Reshaping a minibinder against a Rhizobium DUF6455 protein

A phenylalanine projects from the first helix of the target, a DUF6455 family protein from Rhizobium, and two helices of a 94-residue minibinder gather around its ring.

Target sequence: MSILNYFIRVNEHAMLLEAMTAKLGLTAHLEELPDHRNVMKRAGQRCLACSRPHDCADWLEDNDEPEQAPRFCRNRDLFARMRDQMLADQAAQNSL

Starting binder: RDLFEEFKEFLYDKFMRLRMFLSRSEWRKFEPRIEAAMEAAEKAIEAAEDDGGDDDDDRRRFFKKPKAKLDKLFDEIYDEAERERERERRRRRR

This is the structural model for those sequences.
Amino acid sequence: MSILNYFIRVNEHAMLLEAMTAKLGLTAHLEELPDHRNVMKRAGQRCLACSRPHDCADWLEDNDEPEQAPRFCRNRDLFARMRDQMLADQAAQNSL
Amino acid sequence: RDLFEEFKEFLYDKFMRLRMFLSRSEWRKFEPRIEAAMEAAEKAIEAAEDDGGDDDDDRRRFFKKPKAKLDKLFDEIYDEAERERERERRRRRR
């Protein structure tokens, strides 16, 4: 297997992962996590195992302010947990 | 065991760390150098396989130099990005 082709795949999936994170409004929350680098590294591995990068790109274009990742996304549960935590943190701040 | 899989794991770790460090515009700036280095590593590994034998010690040497060159490139990119960010901060000082 080509090293260059592997790099291209990693780069493509990393771009999609970052775009999905941003689309769901999770970028700032992720950067606040103490282990965010490991979280994203593991998420990237799940994304590399995904066989649907073109469907992911299409979904990102078709959805402006989604609350959930698409059902085919292997990081769907991760994103749901992150969003729940972000909303809980915001609610706690507001109640002070 | 599978030395090529070990090399891919090395690449994956280095790429993800660098990509999370760089902004999108910085990544676009450095991406051509990274791609050229990937192609150079591929050629170096292929050339070493032609010269080396089949044993595991020879196969491990195929990846040693490409790994070292890639480590050096990544370190240079980190340093260049940090220096550019520092120059921007100085230009924007009040």

All structures here, and every shift in binding for better or worse, come from computation and have not been checked by experiment.

That ring, target Phe7, touches binder Phe15, Trp27, Ile34, Glu35 and Met38. Nearby, binder Glu42 meets the target's N-terminus, while binder Tyr12, Asp13 and Met20 face a helix bearing target Arg37 and Lys41. Each round makes substitutions in the current lead, initially the starting binder, and is judged against it.

Round 1 changes alanine 41 to tyrosine, which is computed to be unfavorable. The ring rests against target Ile3, which alanine only grazed, but binder Tyr12 loses its hydrogen bonds to the backbone of target Lys41 and Gln45. The added bulk may disturb the fit farther along the interface.

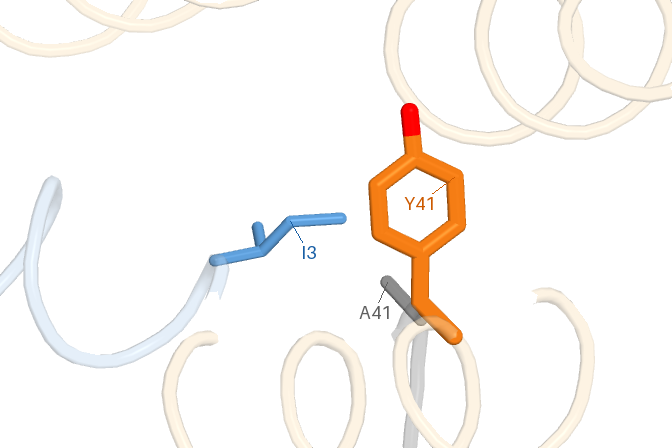
Alanine 41 to tyrosine beside target Ile3, with the old side chain gray, the new one orange and target residues blue. In every panel, a dashed line is a polar contact in that particular model; some don't hold up in repeat predictions, and the text doesn't count them.

Round 2 takes aspartate 13 to asparagine, and predicted binding stays about the same. The neutral amide gives up the salt bridge to target Lys41, but a like-charge encounter between that lysine and binder Arg17 also disappears, perhaps offsetting the loss. The current lead keeps aspartate.

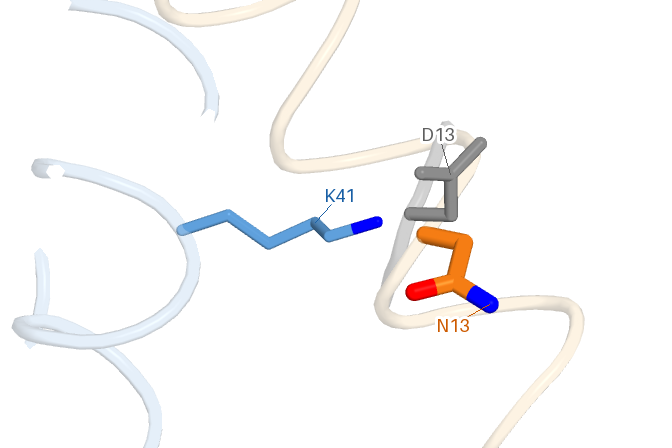
Aspartate 13 to asparagine beside target Lys41.

In round 3, arginine 19 to isoleucine is expected to hurt greatly. Arginine formed a salt bridge with target Glu18, hydrogen-bonded to target Asn11 and touched target Ala14. The variant cannot be placed reliably on the target, plausibly because a short hydrocarbon offers neither the reach nor the charge.

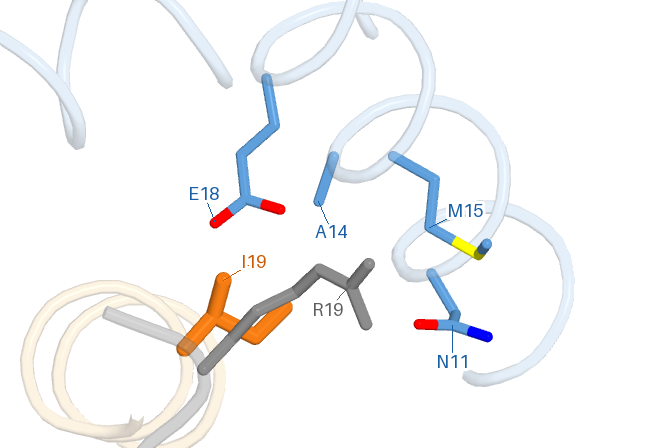
Arginine 19 to isoleucine, with target Asn11, Ala14, Met15 and Glu18.

Round 4 combines phenylalanine 15 to tyrosine, methionine 38 to phenylalanine and glutamate 42 to glutamine. The modelled interface deteriorates sharply. Binder Tyr15 gains a hydrogen bond to target Asn11 while binder Glu31 loses its own, and Gln42 bonds to the backbone of target Ile3 instead of to Ser2. Binder Phe38 misses target Leu4, and binder Ile34 leaves target Phe7. Poorer packing may be responsible, though no single substitution can be blamed.

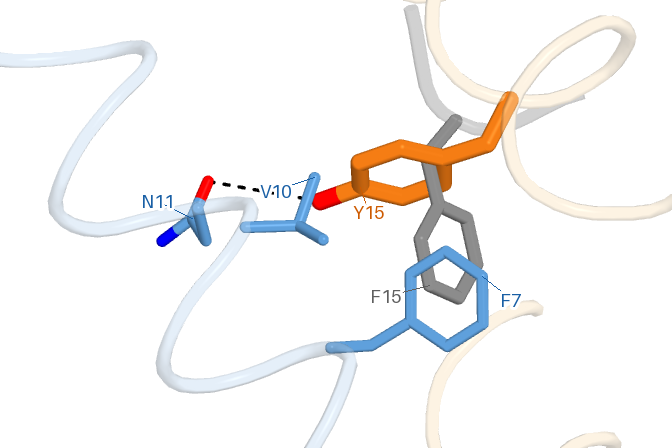
Phenylalanine 15 to tyrosine, with target Phe7, Val10 and Asn11.

Round 5 brings lysine 8 to aspartate, aspartate 13 to glutamate and glutamate 35 to leucine, a set computed to be strongly unfavorable. The original residues met target Tyr6, Lys41 and Phe7, respectively. No trustworthy arrangement emerges for the variant, so the cause remains open.

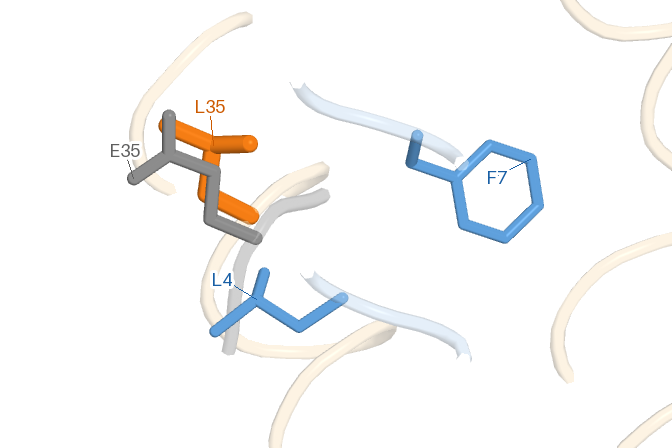
Glutamate 35 to leucine, with target Leu4 and Phe7.

Round 6 changes the binder's own phenylalanine 7 to isoleucine and is expected to hurt. The ring lay against target Ile3, whereas isoleucine makes no lasting contact, probably for lack of reach. Binder Glu31 also loses its hydrogen bond to target Asn11.

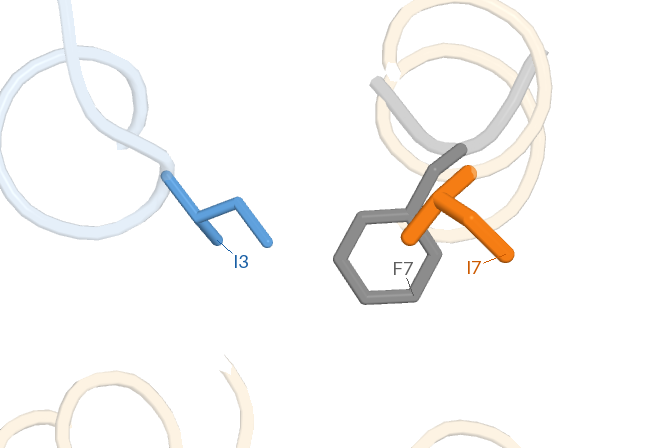
Binder phenylalanine 7 to isoleucine beside target Ile3.

With glutamate 42 to phenylalanine in round 7, the modelled interface deteriorates severely. Glutamate hydrogen-bonded to target Ser2 and touched Ile3, and the variant has no dependable placement. A bulky ring with no hydrogen-bonding group seems ill suited to this polar helix end.

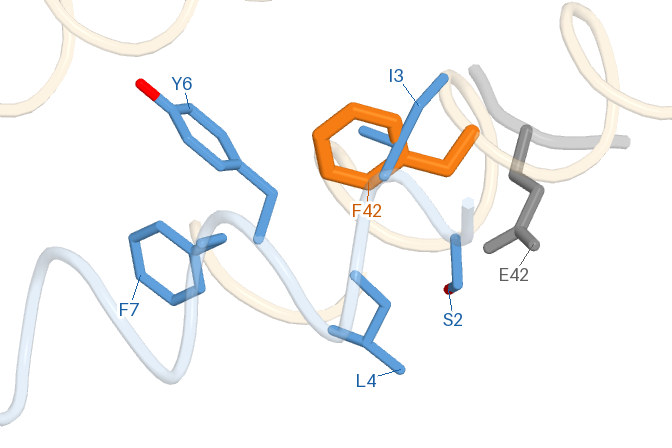
Glutamate 42 to phenylalanine, laid onto the earlier design's pose, with target Ser2, Ile3, Leu4, Tyr6 and Phe7.

Round 8 tries aspartate 13 to leucine, glutamate 35 to glutamine and glutamate 42 to arginine. Together they are computed to be highly unfavorable. Acids that faced target Lys41, Phe7 and Ser2 all disappear, and the binding geometry becomes uncertain. Positive charge near the target's N-terminus is one possible cause.

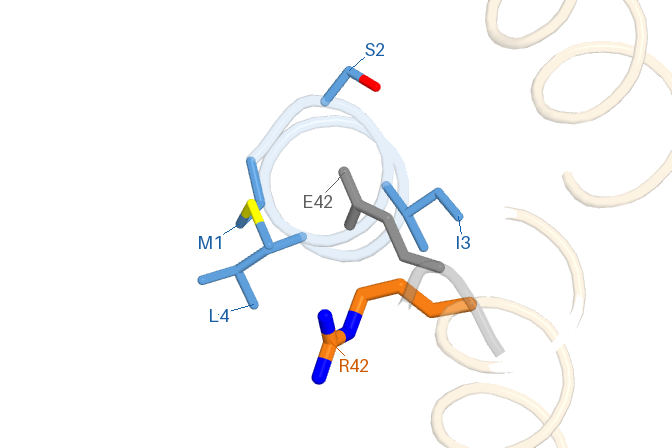
Glutamate 42 to arginine, with target Met1, Ser2, Ile3 and Leu4.

In round 9, tyrosine 12 to isoleucine, glutamate 35 to proline and glutamate 42 to glutamine are expected to hurt badly. Tyrosine spanned target Val10, Lys41, Gly44, Gln45 and Leu48, making backbone hydrogen bonds that an isoleucine side chain cannot. Proline may also distort the binder's second helix, but there is no reliable complex to separate these effects.

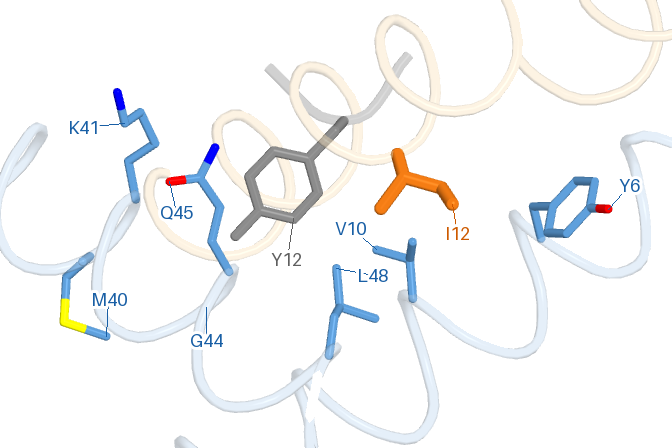
Tyrosine 12 to isoleucine, with target residues including Val10, Lys41, Gly44, Gln45 and Leu48.

Round 10 takes glutamate 42 to aspartate, and the modelled interface improves. The shorter acid still touches target Ser2 and Ile3, but trades its hydrogen bond to Ser2 for bonds to the backbone of Ile3 and Leu4. Backbone amides in a helix's first turn lack their usual partners, and aspartate appears well placed to cap them. This variant becomes the current lead.

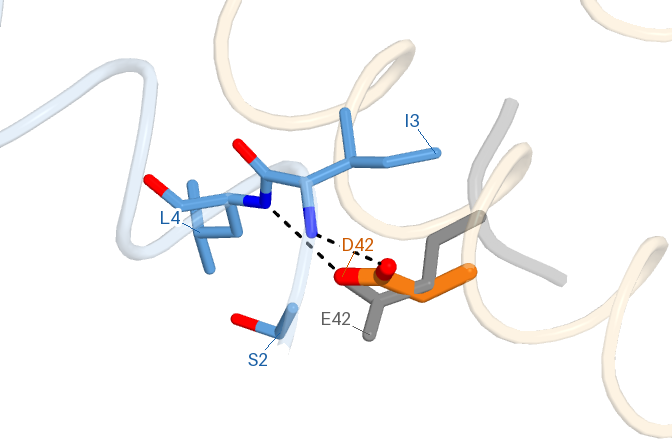
Glutamate 42 to aspartate, with target Ser2, Ile3 and Leu4.

Round 11 joins phenylalanine 4 to tryptophan, lysine 8 to methionine and isoleucine 34 to aspartate, and is computed to be very unfavorable. The old residues touched the target's N-terminus, Tyr6 and Phe7, respectively; their replacements cannot be located with confidence. Putting a charge against target Phe7 could be costly, although that substitution is not tested alone.

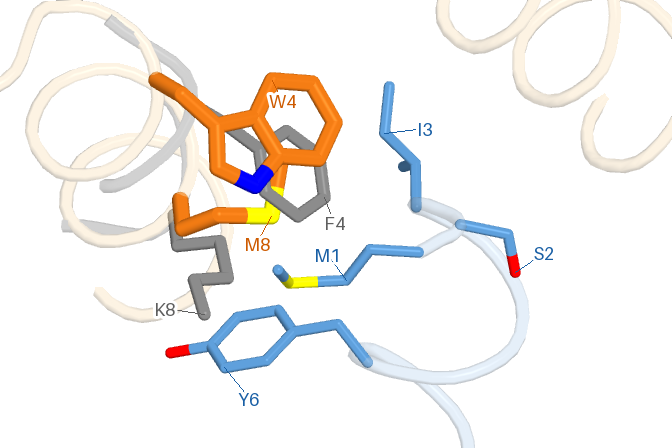
Phenylalanine 4 to tryptophan and lysine 8 to methionine, laid onto the earlier design's pose, with target Met1, Ser2, Ile3 and Tyr6.

Round 12 introduces phenylalanine 15 to glutamate, glutamate 39 to arginine and aspartate 42 to phenylalanine. The modelled interface deteriorates drastically, leaving no convincing placement. The capping acid is gone, and a charge replaces the ring that covered target Phe7 and Val10. Given round 7, binder Phe42 alone might account for the result.

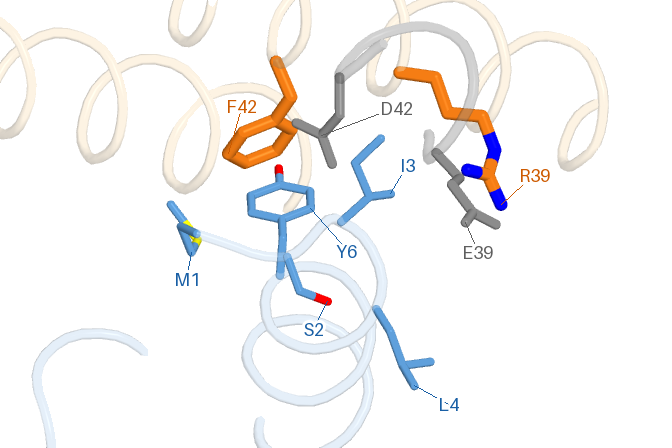
Aspartate 42 to phenylalanine and glutamate 39 to arginine, with target Met1 through Leu4 and Tyr6.

In round 13, alanine 41 to valine is computed to be roughly neutral and is not kept. Valine makes fuller contact with target Ile3 without the losses that accompanied tyrosine. The position apparently tolerates modest bulk but gains little from it.

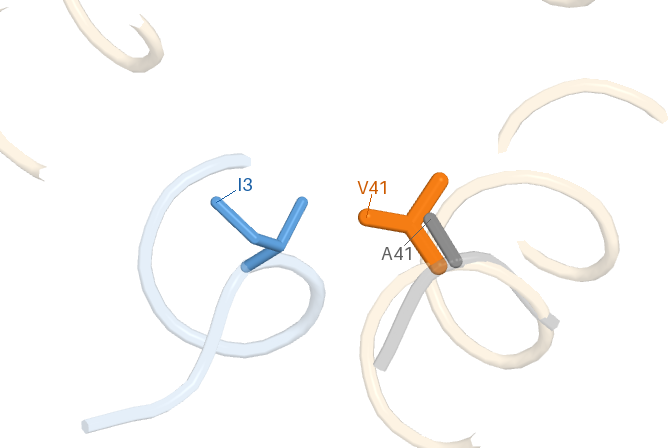
Alanine 41 to valine beside target Ile3.

Round 14 makes phenylalanine 4 to methionine, lysine 8 to phenylalanine and methionine 20 to glutamate, a combination expected to hurt. Binder Phe8 spreads over target Met1, Ser2, Ile3 and Tyr6, while binder Met4 retains only target Ile3. Binder Glu20 exchanges packing against target Arg37 and Met40 for a salt bridge to Arg37 and a hydrogen bond to His36. Meanwhile binder Arg17 approaches the like charge of target Arg37, and binder Tyr12 loses its bond to the backbone of target Lys41. These costs may outweigh the new contacts.

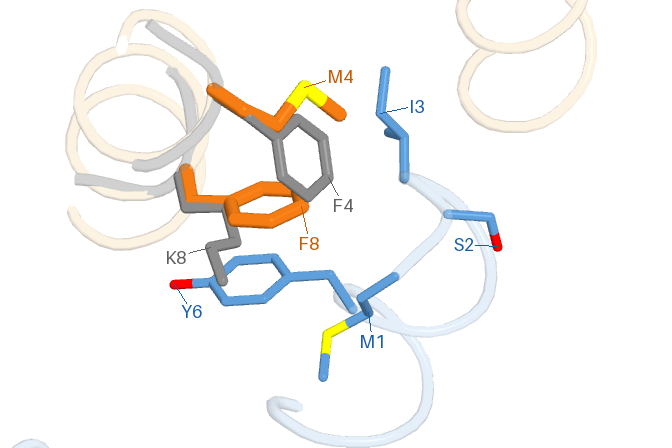
Lysine 8 to phenylalanine and phenylalanine 4 to methionine, with target Met1, Ser2, Ile3 and Tyr6.

Round 15 combines glutamate 31 to leucine, glutamate 39 to alanine and glycine 52 to asparagine. The set is computed to be favorable and enters the current lead. Binder Leu31 stays against target Phe7, though binder positions 31 and 19 both lose hydrogen bonds to target Asn11. Binder Ala39, like its predecessor, only brushes target Leu4, and loop position 52 has no persistent target contact. A nonpolar neighbor may suit the target's ring better, but the credit belongs to the whole set.

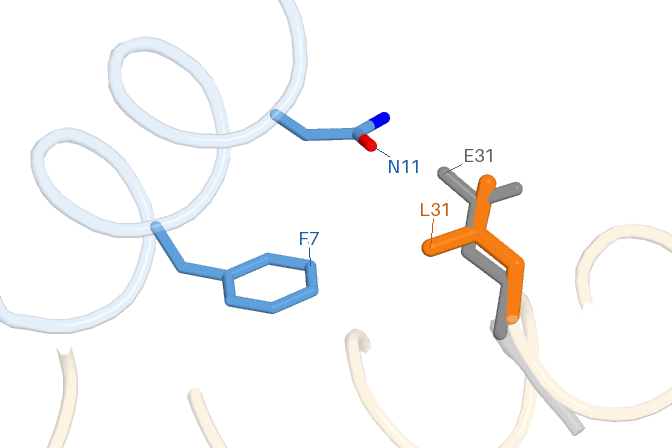
Glutamate 31 to leucine, with target Phe7 and Asn11.

Round 16, phenylalanine 15 to threonine, is expected to make little difference. Threonine keeps contact with target Phe7 and Val10 but releases Asn11 and Ala14. Binder Met16 now reaches that alanine, possibly compensating. The current lead retains phenylalanine.

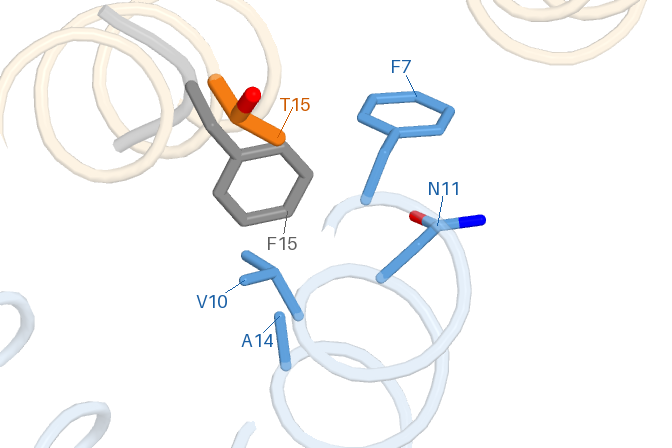
Phenylalanine 15 to threonine, with target Phe7, Val10, Asn11 and Ala14.

Round 17 changes binder phenylalanine 7 to lysine, aspartate 13 to arginine and leucine 31 to methionine, and the modelled interface deteriorates greatly. The binder shifts, with its positions 7 and 31 letting go of target Ile3 and Phe7. Binder Arg13 meets target Gln45 in place of the former salt bridge to Lys41, and binder Tyr12 loses its bonds to the target backbone. Charge reversal and lost packing may both contribute.

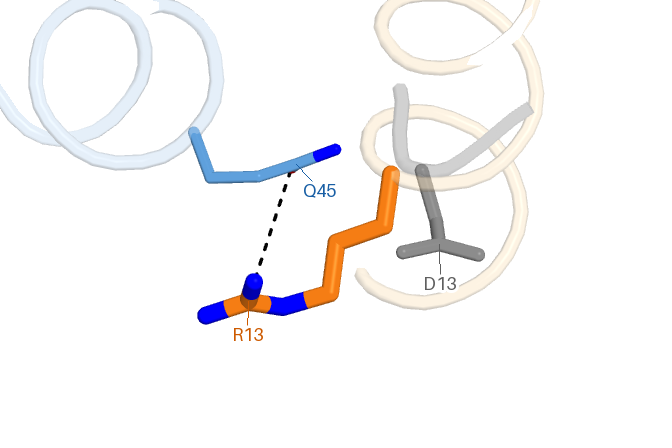
Aspartate 13 to arginine beside target Gln45, with the old binder laid onto the new pose.

In round 18, phenylalanine 4 to arginine, lysine 8 to leucine and arginine 17 to aspartate are expected to help, and they are carried forward. Binder Arg17 had no stable target contact, whereas Asp17 forms salt bridges with target Arg37 and Lys41. Binder Met16 and Met20 also settle against that lysine. Binder Leu8 still touches target Tyr6 without the earlier backbone hydrogen bond, and binder Arg4 merely skims the N-terminal residues that phenylalanine covered. Charge pairing is the likeliest explanation, though no variant isolates it.

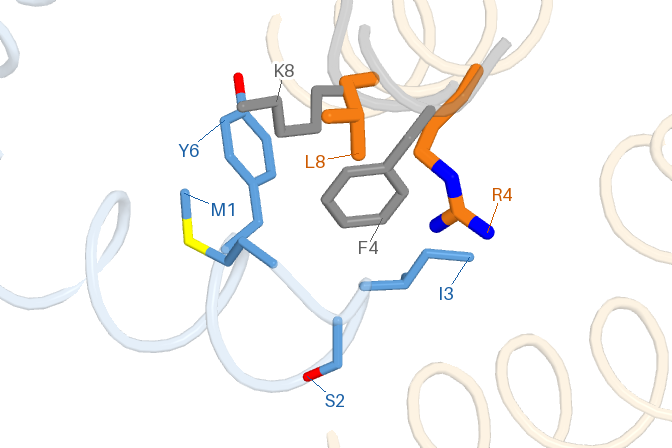
Phenylalanine 4 to arginine and lysine 8 to leucine, with target Met1, Ser2, Ile3 and Tyr6.

The best design overall carries Arg4, Leu8, Asp17, Leu31, Ala39, Asp42 and Asn52. Its interface is modelled with confidence, and it is predicted to bind far better than the starting binder.

Final binder: RDLREEFLEFLYDKFMDLRMFLSRSEWRKFLPRIEAAMAAADKAIEAAEDDNGDDDDDRRRFFKKPKAKLDKLFDEIYDEAERERERERRRRRR

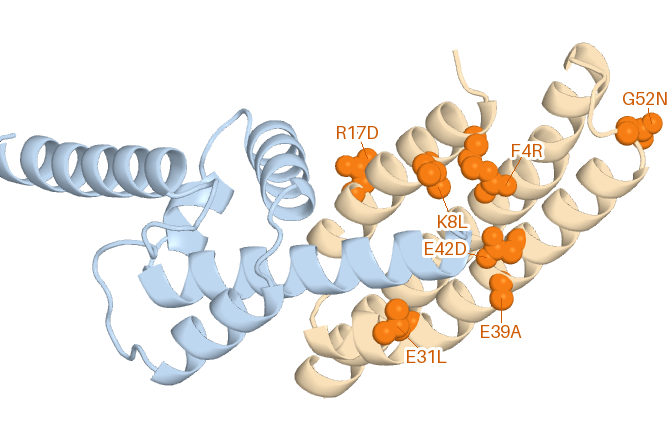
The whole final complex, with the target pale blue, the binder pale orange and side chains that differ from the start as orange spheres.

For this target, the predictions favor largely nonpolar cover over its Ile3, Tyr6, Phe7 and Val10, supplied by binder Phe7, Leu8, Phe15, Trp27, Leu31, Ile34 and Met38, with threonine tolerated at position 15. Around that patch they favor matched polar groups: binder Asp42 at the start of the target's first helix, binder Tyr12 bonding to the backbone of target Lys41 and Gln45, and binder Arg19 opposite target Glu18. Acids at binder positions 13 and 17 complement target Arg37 and Lys41, although asparagine fares about as well at 13.

The predictions argue against large rings at binder positions 41 and 42 and against isoleucine at 7 or 19. Less certainly, since the evidence comes from combined substitutions, they also discourage acids at binder positions 15 and 34, positive charge at 13 or 42, proline at 35 and the loss of Tyr12.